Q: The target is a DsrE family protein from Meiothermus, possibly a single domain of it, with this sequence: MSLKKLIFFVTSGPANPSQATRAFRFAKTAHAEGLPAEVRLAGEAVLFARTQEFAALPSDSPLREHMQAVMDTPEIKVTLCPVSAQRHVLTKEHLVHPRFEFKYLAKVLREVSEGSAEFIYLG

The starting binder is a nanobody: DVQLVESGGGSVQAGGSLRLSCAASGRTISDFITAWFRQAPGKEREFVVAINVGDGRTSYADSVKGRFTISVDNAKDTVYLQMNSLKPEDTAVYYCAALDLRRSEDGSYQYWGLGTQVTVSS

Folding the sequences together gives this model.
């Protein structure tokens, strides 16, 4: 029996980075506890996945630290809402990491409905 | 489906200007991100600029910022690339591409033109 994946869902963008900071920290912590983890970005939060946005974070930013840890951990998935990404011209060419994926809402809903994932909305 | 046709390529001396066009047919381009890519001989294809045709938001590669400008004419379903202050390293085949992320499984550009040659001589 597999453990359910925890999906930490964020929509707040760079104007209020605290929820994204929590999402990446929670995903890192969940993974350290042996729990499968995903960070899902939608709305303005997709902007955190942009190379230039990540590069602009201060060197002592907690968000930078936690995002880097997640990017260094292949087992933690990071997914983006395609509708939100298109609105912001955020394509594969702009992603800070090649393992970040565009994931349709229908696939997320199927995972939750089948009991293989739990949604944790952070805002 | 969308068909993309580039035009406006040619030869120019360094410091000169060219304007490329990408004419779309089949579907209106307002549903797409449209981009220019370029490929020099012996090199991999590289990103130049993209525009969300519906709202005009753009993203430029650092190597062309300030020199290249993308624009759109929705009535003609045409995207333009104004290239100023051209350098020999801008020599390449320029490709127009279109993507609707809401309908793309992996985020790759779905439609491509055949390209137009730009040659910048010293």
């Amino acid at each position: 029996m597999s453990l359910k994946k925890l999906i930490f869902f964020v929509t707040s963008g760079p104007a209020n980075p605290s929820q994204a900071t929590r999402a990446f920290r929670f995903a890192k912590t969940a993974h350290a506890e042996g729990l499968p983890a995903e960070v899902r970005l939608a709305g303005e939060a997709v902007l955190f996945a942009r190379t230039q946005e990540f590069a602009a974070l201060p060197s002592d930013s907690p968000l930078r630290e936690h995002m880097q840890a997640v990017m260094d951990t292949p087992e933690i998935k990071v997914t983006l809402c395609p509708v939100s990404a298109q609105r912001h011209v955020l394509t594969k060419e702009h992603l800070v990491h090649p393992r970040f994926e565009f994931k349709y809402l229908a696939k997320v809903l199927r995972e939750v409905s089948e009991g293989s994932a739990e949604f944790i909305y952070l805002g | 489906d969308v068909q993309l046709v580039e035009s406006g390529g040619g030869s120019v001396q360094a410091g000169g200007s060219l304007r490329l066009s990408c004419a779309a047919s089949g579907r209106t381009i307002s549903d797409f991100i449209t981009a220019w890519f370029r490929q020099a001989p012996g090199k991999e294809r590289e990103f130049v600029v993209a525009i969300n045709v519906g709202d005009g938001r753009t993203s430029y590669a650092d190597s062309v910022k300030g020199r290249f400008t993308i624009s759109v004419d929705n009535a003609k379903d045409t995207v333009y690339l104004q290239m100023n202050s051209l350098k020999p390293e801008d020599t390449a085949v320029y490709y127009c591409a279109a993507l609707d992320l809401r309908r793309s499984e992996d985020g790759s550009y779905q439609y491509w033109g055949l390209g137009t040659q730009v040659t910048v001589s010293s």

Where do they meet?

A: Mainly along the target's P82 to H94, a stretch of helix and loop, and at its F102 to Y104. All three nanobody CDR loops take part, along with framework residues F37 and F47. Numbering is sequential along each chain, with no antibody scheme. Every structure and outcome here is a model's prediction, plausible but untested by experiment.

Q: The first candidate has L101M and R102L in CDR3. How does it fare?

A: It is predicted to bind worse than the starting design. Binder L101 rests against the target's P82, A85, Q86 and F102, with a backbone hydrogen bond to Q86. Methionine gives up that bond and the A85 contact, while leucine at 102 keeps arginine's contact with target V83. Both new residues form backbone hydrogen bonds to target Y104, apparently without compensating.

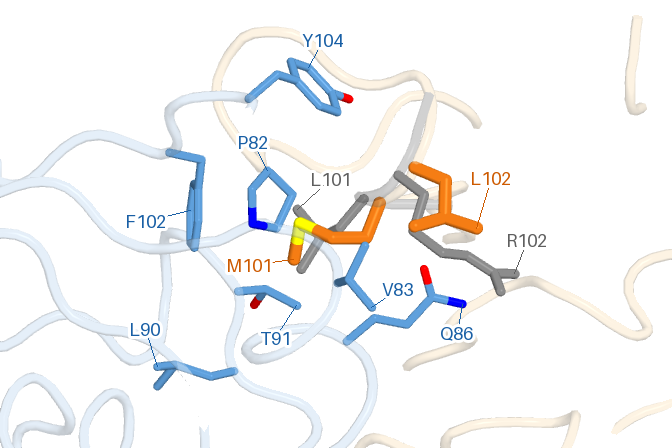
L101M and R102L near target P82, V83, Q86 and F102, with old side chains gray, new ones orange and target residues blue. Dashes in these pictures mark polar contacts in a single prediction; some don't hold up in repeat predictions, and the text doesn't count them.

Q: What about L101M and R102L together with S108E?

A: Predicted binding is again reduced relative to the start. Binder S108, in CDR3, has no stable target contact to lose, yet the model cannot place this candidate reliably, so the contacts offer no explanation.

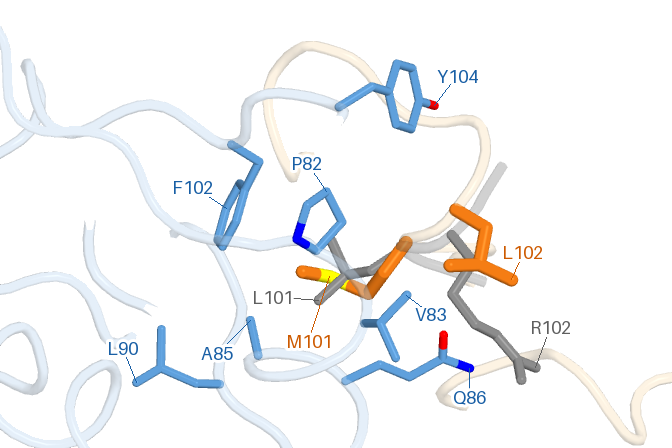
L101M and R102L beside target P82, V83, Q86 and Y104.

Q: And L101I with S104Y?

A: Predicted binding is essentially unchanged, so the starting design stays. Isoleucine retains only the contacts with target Q86. The binder's new tyrosine covers target P82, A85, Q86 and F102, the patch leucine had occupied, and hydrogen-bonds to the backbone of target L90. With smaller gains and losses elsewhere, this looks like one hydrophobic side chain standing in for another.

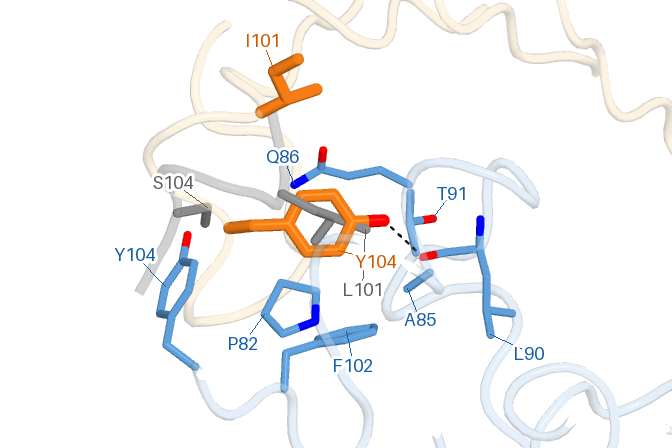
L101I and S104Y among target P82, A85, Q86, L90 and F102.

Q: What happens with I33F in CDR1 and R57K in CDR2?

A: The candidate is much less likely to bind, by the model, and has no dependable pose. Binder I33 had nestled against target Q86, V89 and T91, while R57 hydrogen-bonded to target H88 and the R87 backbone. A rigid ring may crowd the first spot, or lysine may suit the second poorly.

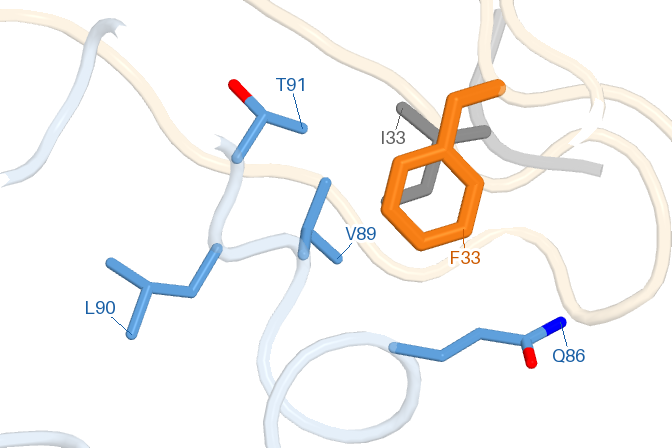
I33F next to target Q86, V89 and T91.

Q: How about S59D in CDR2 with R102G?

A: This is expected to be a far weaker binder, and its placement is uncertain. Binder S59 touches and hydrogen-bonds to target H94, where aspartate would introduce a charge. Glycine removes the side chain lying on target V83 and may loosen CDR3. Either could be responsible.

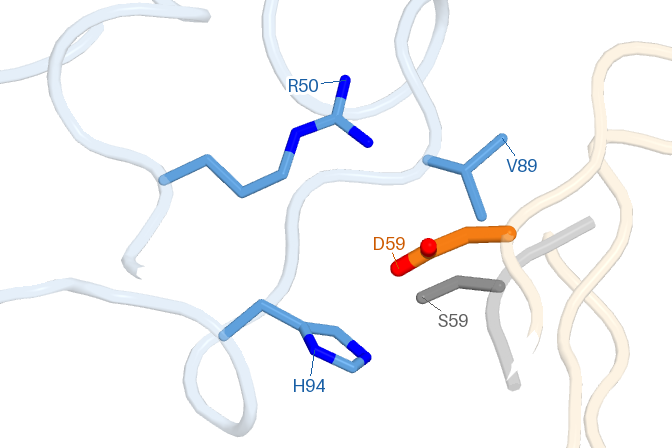
S59D near target V89 and H94.

Q: Suppose D55N in CDR2 accompanies L101M and R102L?

A: That candidate is predicted to bind better, and becomes the current lead with all three substitutions. Binder D55 only grazes target R87, whereas asparagine hydrogen-bonds to its backbone. An amide can donate a hydrogen bond to a backbone carbonyl, which a carboxylate cannot. Binder M101 now bonds through its backbone to both target Q86 and Y104, and L102 lies on V83. Only D55N distinguishes this from the first candidate, so it makes the difference in this background.

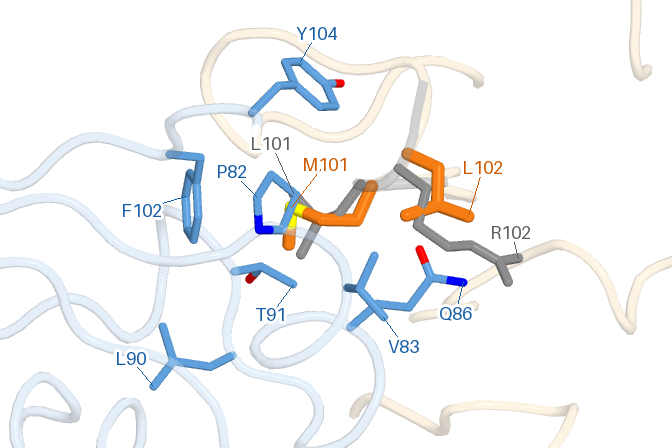
L101M and R102L against target P82, V83, Q86, T91 and Y104.

Q: What do N55W and R57A do to the current lead?

A: Predicted binding is reduced. Tryptophan leans on target R87 but loses asparagine's hydrogen bond. Alanine hardly reaches the target, giving up arginine's contact with R87 and bond to H88. Binder M101 also loses its bond to target Y104. The thinner hydrogen bonding probably contributes.

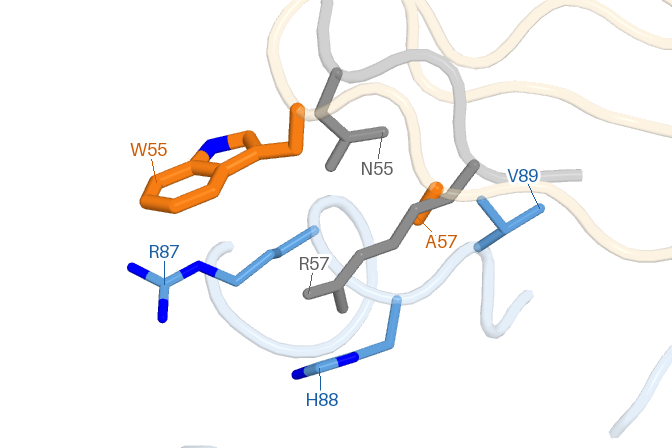
N55W and R57A by target R87, H88 and V89.

Q: And D31Y in CDR1, with N55H and L102R?

A: It is predicted to bind much worse. Tyrosine gains a backbone hydrogen bond to target Q86, which aspartate only brushes in the current lead, but binder M101 loses its own. Histidine makes no lasting contact in place of the R87 bond, and arginine leaves target V83. The losses seem to outweigh the gain.

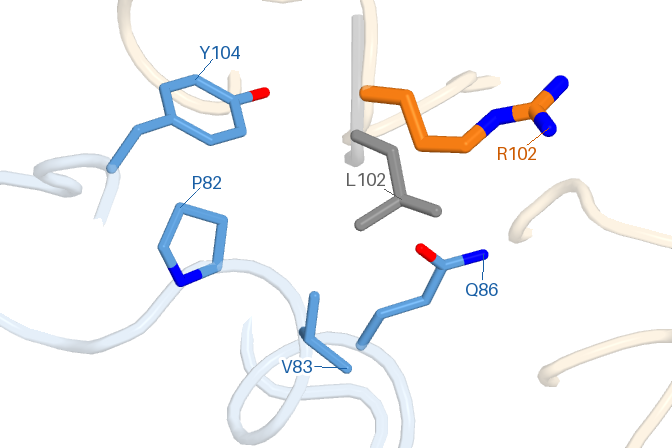
L102R near target V83, Q86 and Y104.

Q: What of A50V and R57H, both in CDR2?

A: The model makes binding far less likely and finds no trustworthy pose. Binder A50 skims target V89, so valine might crowd it, while histidine may not reproduce arginine's contacts with target R87 and H88. Their effects cannot be separated.

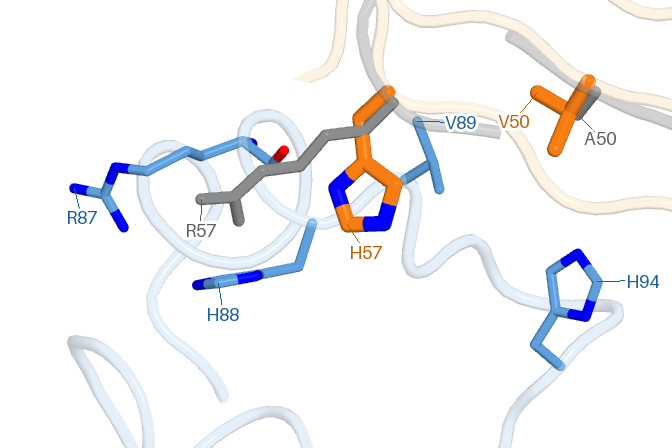
A50V and R57H around target R87, H88 and V89.

Q: How does R57V with S108E turn out?

A: Predicted binding is improved, and both substitutions join the current lead. Valine trades arginine's R87 contact and H88 hydrogen bond for packing against target H88 and V89, suggesting that a compact, branched hydrophobe suits this spot. Glutamate, like serine, only brushes target K92. Elsewhere, binder M101 gains target A85 and binder E105 gains target F102 and K103, although binder D106 loses a salt bridge to K92 and Y109 its packing on T91. Neither substitution can take sole credit.

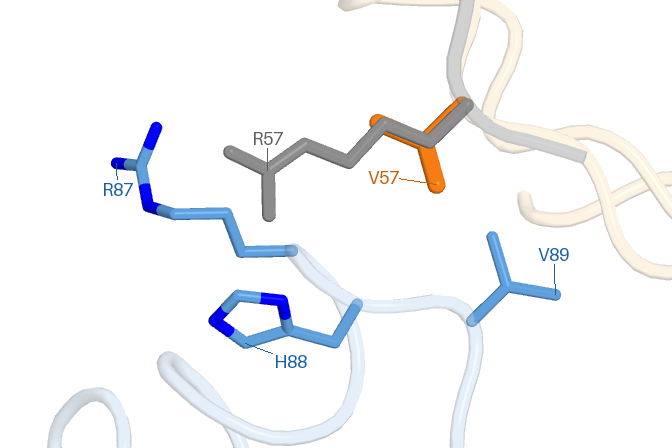
R57V alongside target R87, H88 and V89.

Q: What about I29V in CDR1 and V53A in CDR2?

A: This is expected to be a stronger binder, so both are carried forward. Neither position touches the target consistently, before or after, so contacts do not explain it. The smaller side chains might change how the loops settle.

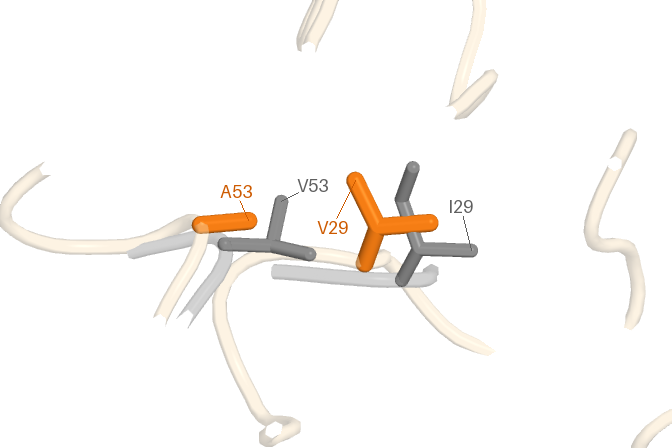
I29V and V53A, with no target residue close enough to be drawn.

Q: And I51D, T58S and R103Q?

A: Together they are predicted to bind worse than the current lead. Binder positions 51 and 58, in CDR2, remain in marginal contact with target V89. In CDR3, glutamine loses the backbone hydrogen bond that R103 makes to target Y104. That may matter, as might placing a charge at the formerly hydrophobic position 51.

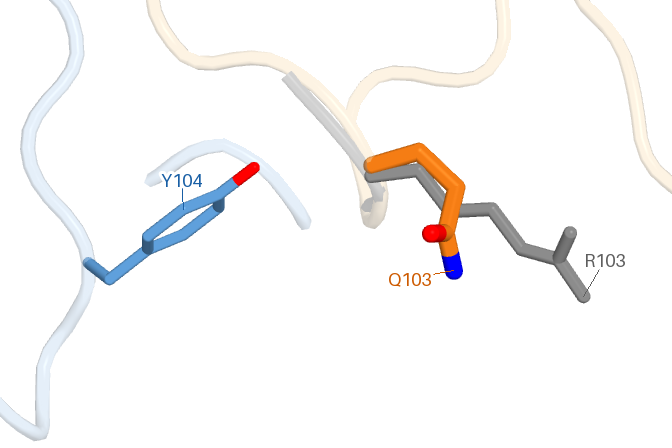
R103Q beside target Y104.

Q: What comes of I33Y, V57T and E105K?

A: Predicted binding is sharply reduced, with no reliable pose. Tyrosine adds bulk where binder I33 meets target Q86, V89 and T91, and threonine brings a hydroxyl to the contact with H88 and V89. Binder E105 lies along target F102, K103 and Y104 and forms a salt bridge with K107, which lysine would be expected to repel. Any of these could contribute.

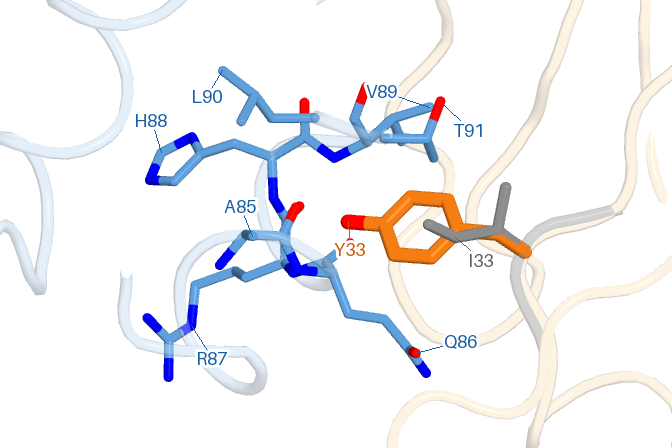
I33Y, laid onto the earlier design's pose, near target Q86, V89 and T91.

Q: How about F32L in CDR1 with Y109L in CDR3?

A: The candidate is far less likely to bind, by the model, which cannot settle on a pose. Binder F32 only skims target Q86, and Y109 skims T91 and E93, so direct contacts explain little. These rings may support the loops' shape.

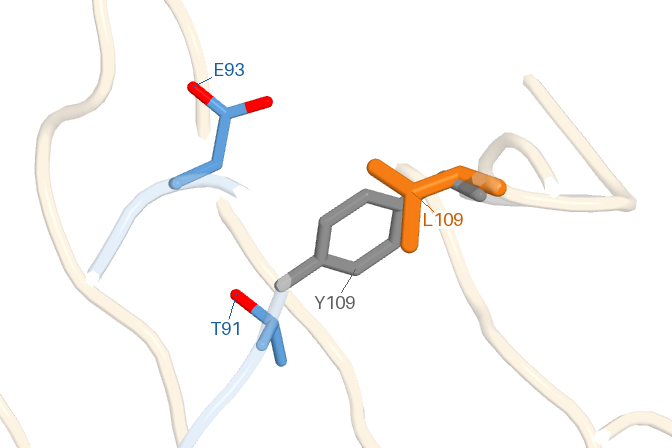
Y109L, laid onto the earlier design's pose, by target T91 and E93.

Q: What do D31R, L102H and S104H give?

A: A much weaker binder is expected. Arginine loses the backbone hydrogen bond that binder D31 now makes to target Q86. Histidine at 102 loses both V83 and the bond to target Y104, while histidine at 104 adds a bond to Q86. Despite some gains elsewhere, binder M101 leaves target A85 and F102, suggesting that CDR3 is less well seated.

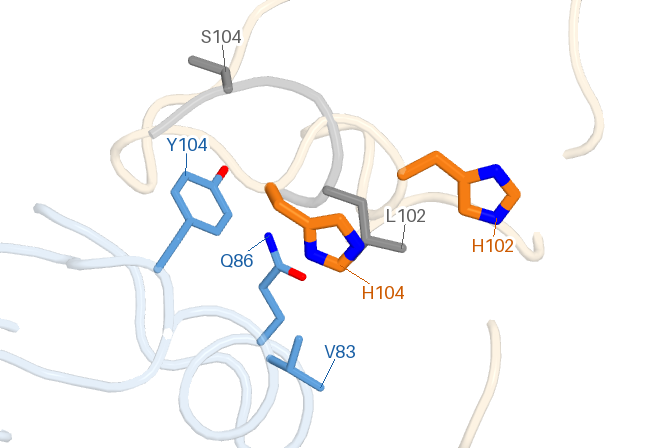
L102H and S104H near target V83, Q86 and Y104, with the old binder laid onto the new pose.

Q: And N52D in CDR2 with E105H?

A: That pair is predicted to bind far worse. Aspartate loses binder N52's hydrogen bond to the target Q86 backbone, as expected when a donor is removed. Histidine barely reaches target Y104, giving up glutamate's packing, hydrogen bond and salt bridge to K107. Both losses are plausible causes.

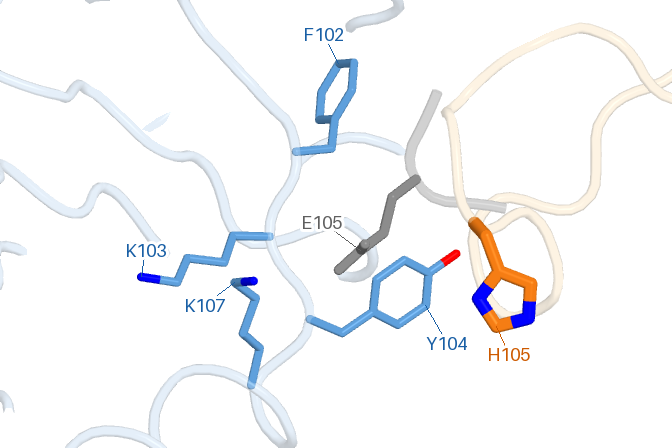
E105H facing target F102, K103, Y104 and K107.

Q: Which design is best overall?

A: The one carrying I29V, V53A, D55N, R57V, L101M, R102L and S108E. It is predicted to bind far better than the start, with a confidently modelled interface in which binder E108 forms a salt bridge with target K92. Its sequence is: DVQLVESGGGSVQAGGSLRLSCAASGRTVSDFITAWFRQAPGKEREFVVAINAGNGVTSYADSVKGRFTISVDNAKDTVYLQMNSLKPEDTAVYYCAALDMLRSEDGEYQYWGLGTQVTVSS

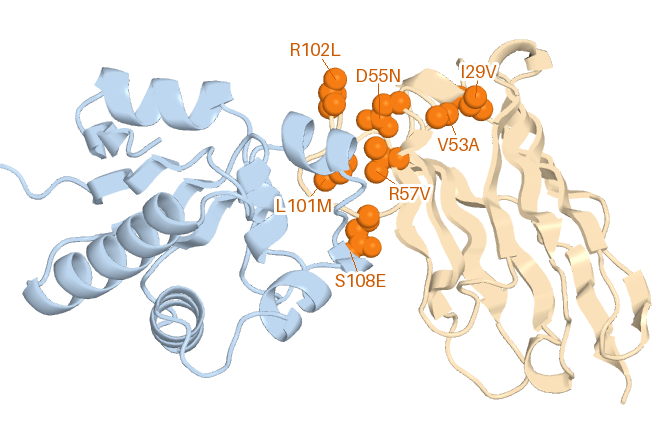
The final complex, with the target pale blue, the binder pale orange and side chains that differ from the start as orange spheres.

Q: What does this target want from a binder?

A: The predictions favor modest hydrophobic side chains at the core: binder I33 against target Q86, V89 and T91, V57 against H88 and V89, L99 on T91, M101 against A85, Q86 and F102, and L102 on V83. Framework F37 and F47 cover target E93 and H94.

Around these, they favor neutral amides at binder 52 and 55 for the target's Q86 and R87 backbone, and serine at 59 for H94. The binder's backbone from 101 to 104 should stay within hydrogen-bonding reach of target Y104, with glutamates at 105 and 108 facing the target's K107 and K92.

They disfavor candidates with aromatic rings at binder 33, aspartate at 52 or 59, lysine or histidine at 105, or leucines replacing F32 and Y109. Those substitutions all come in combinations, so each warning is tentative.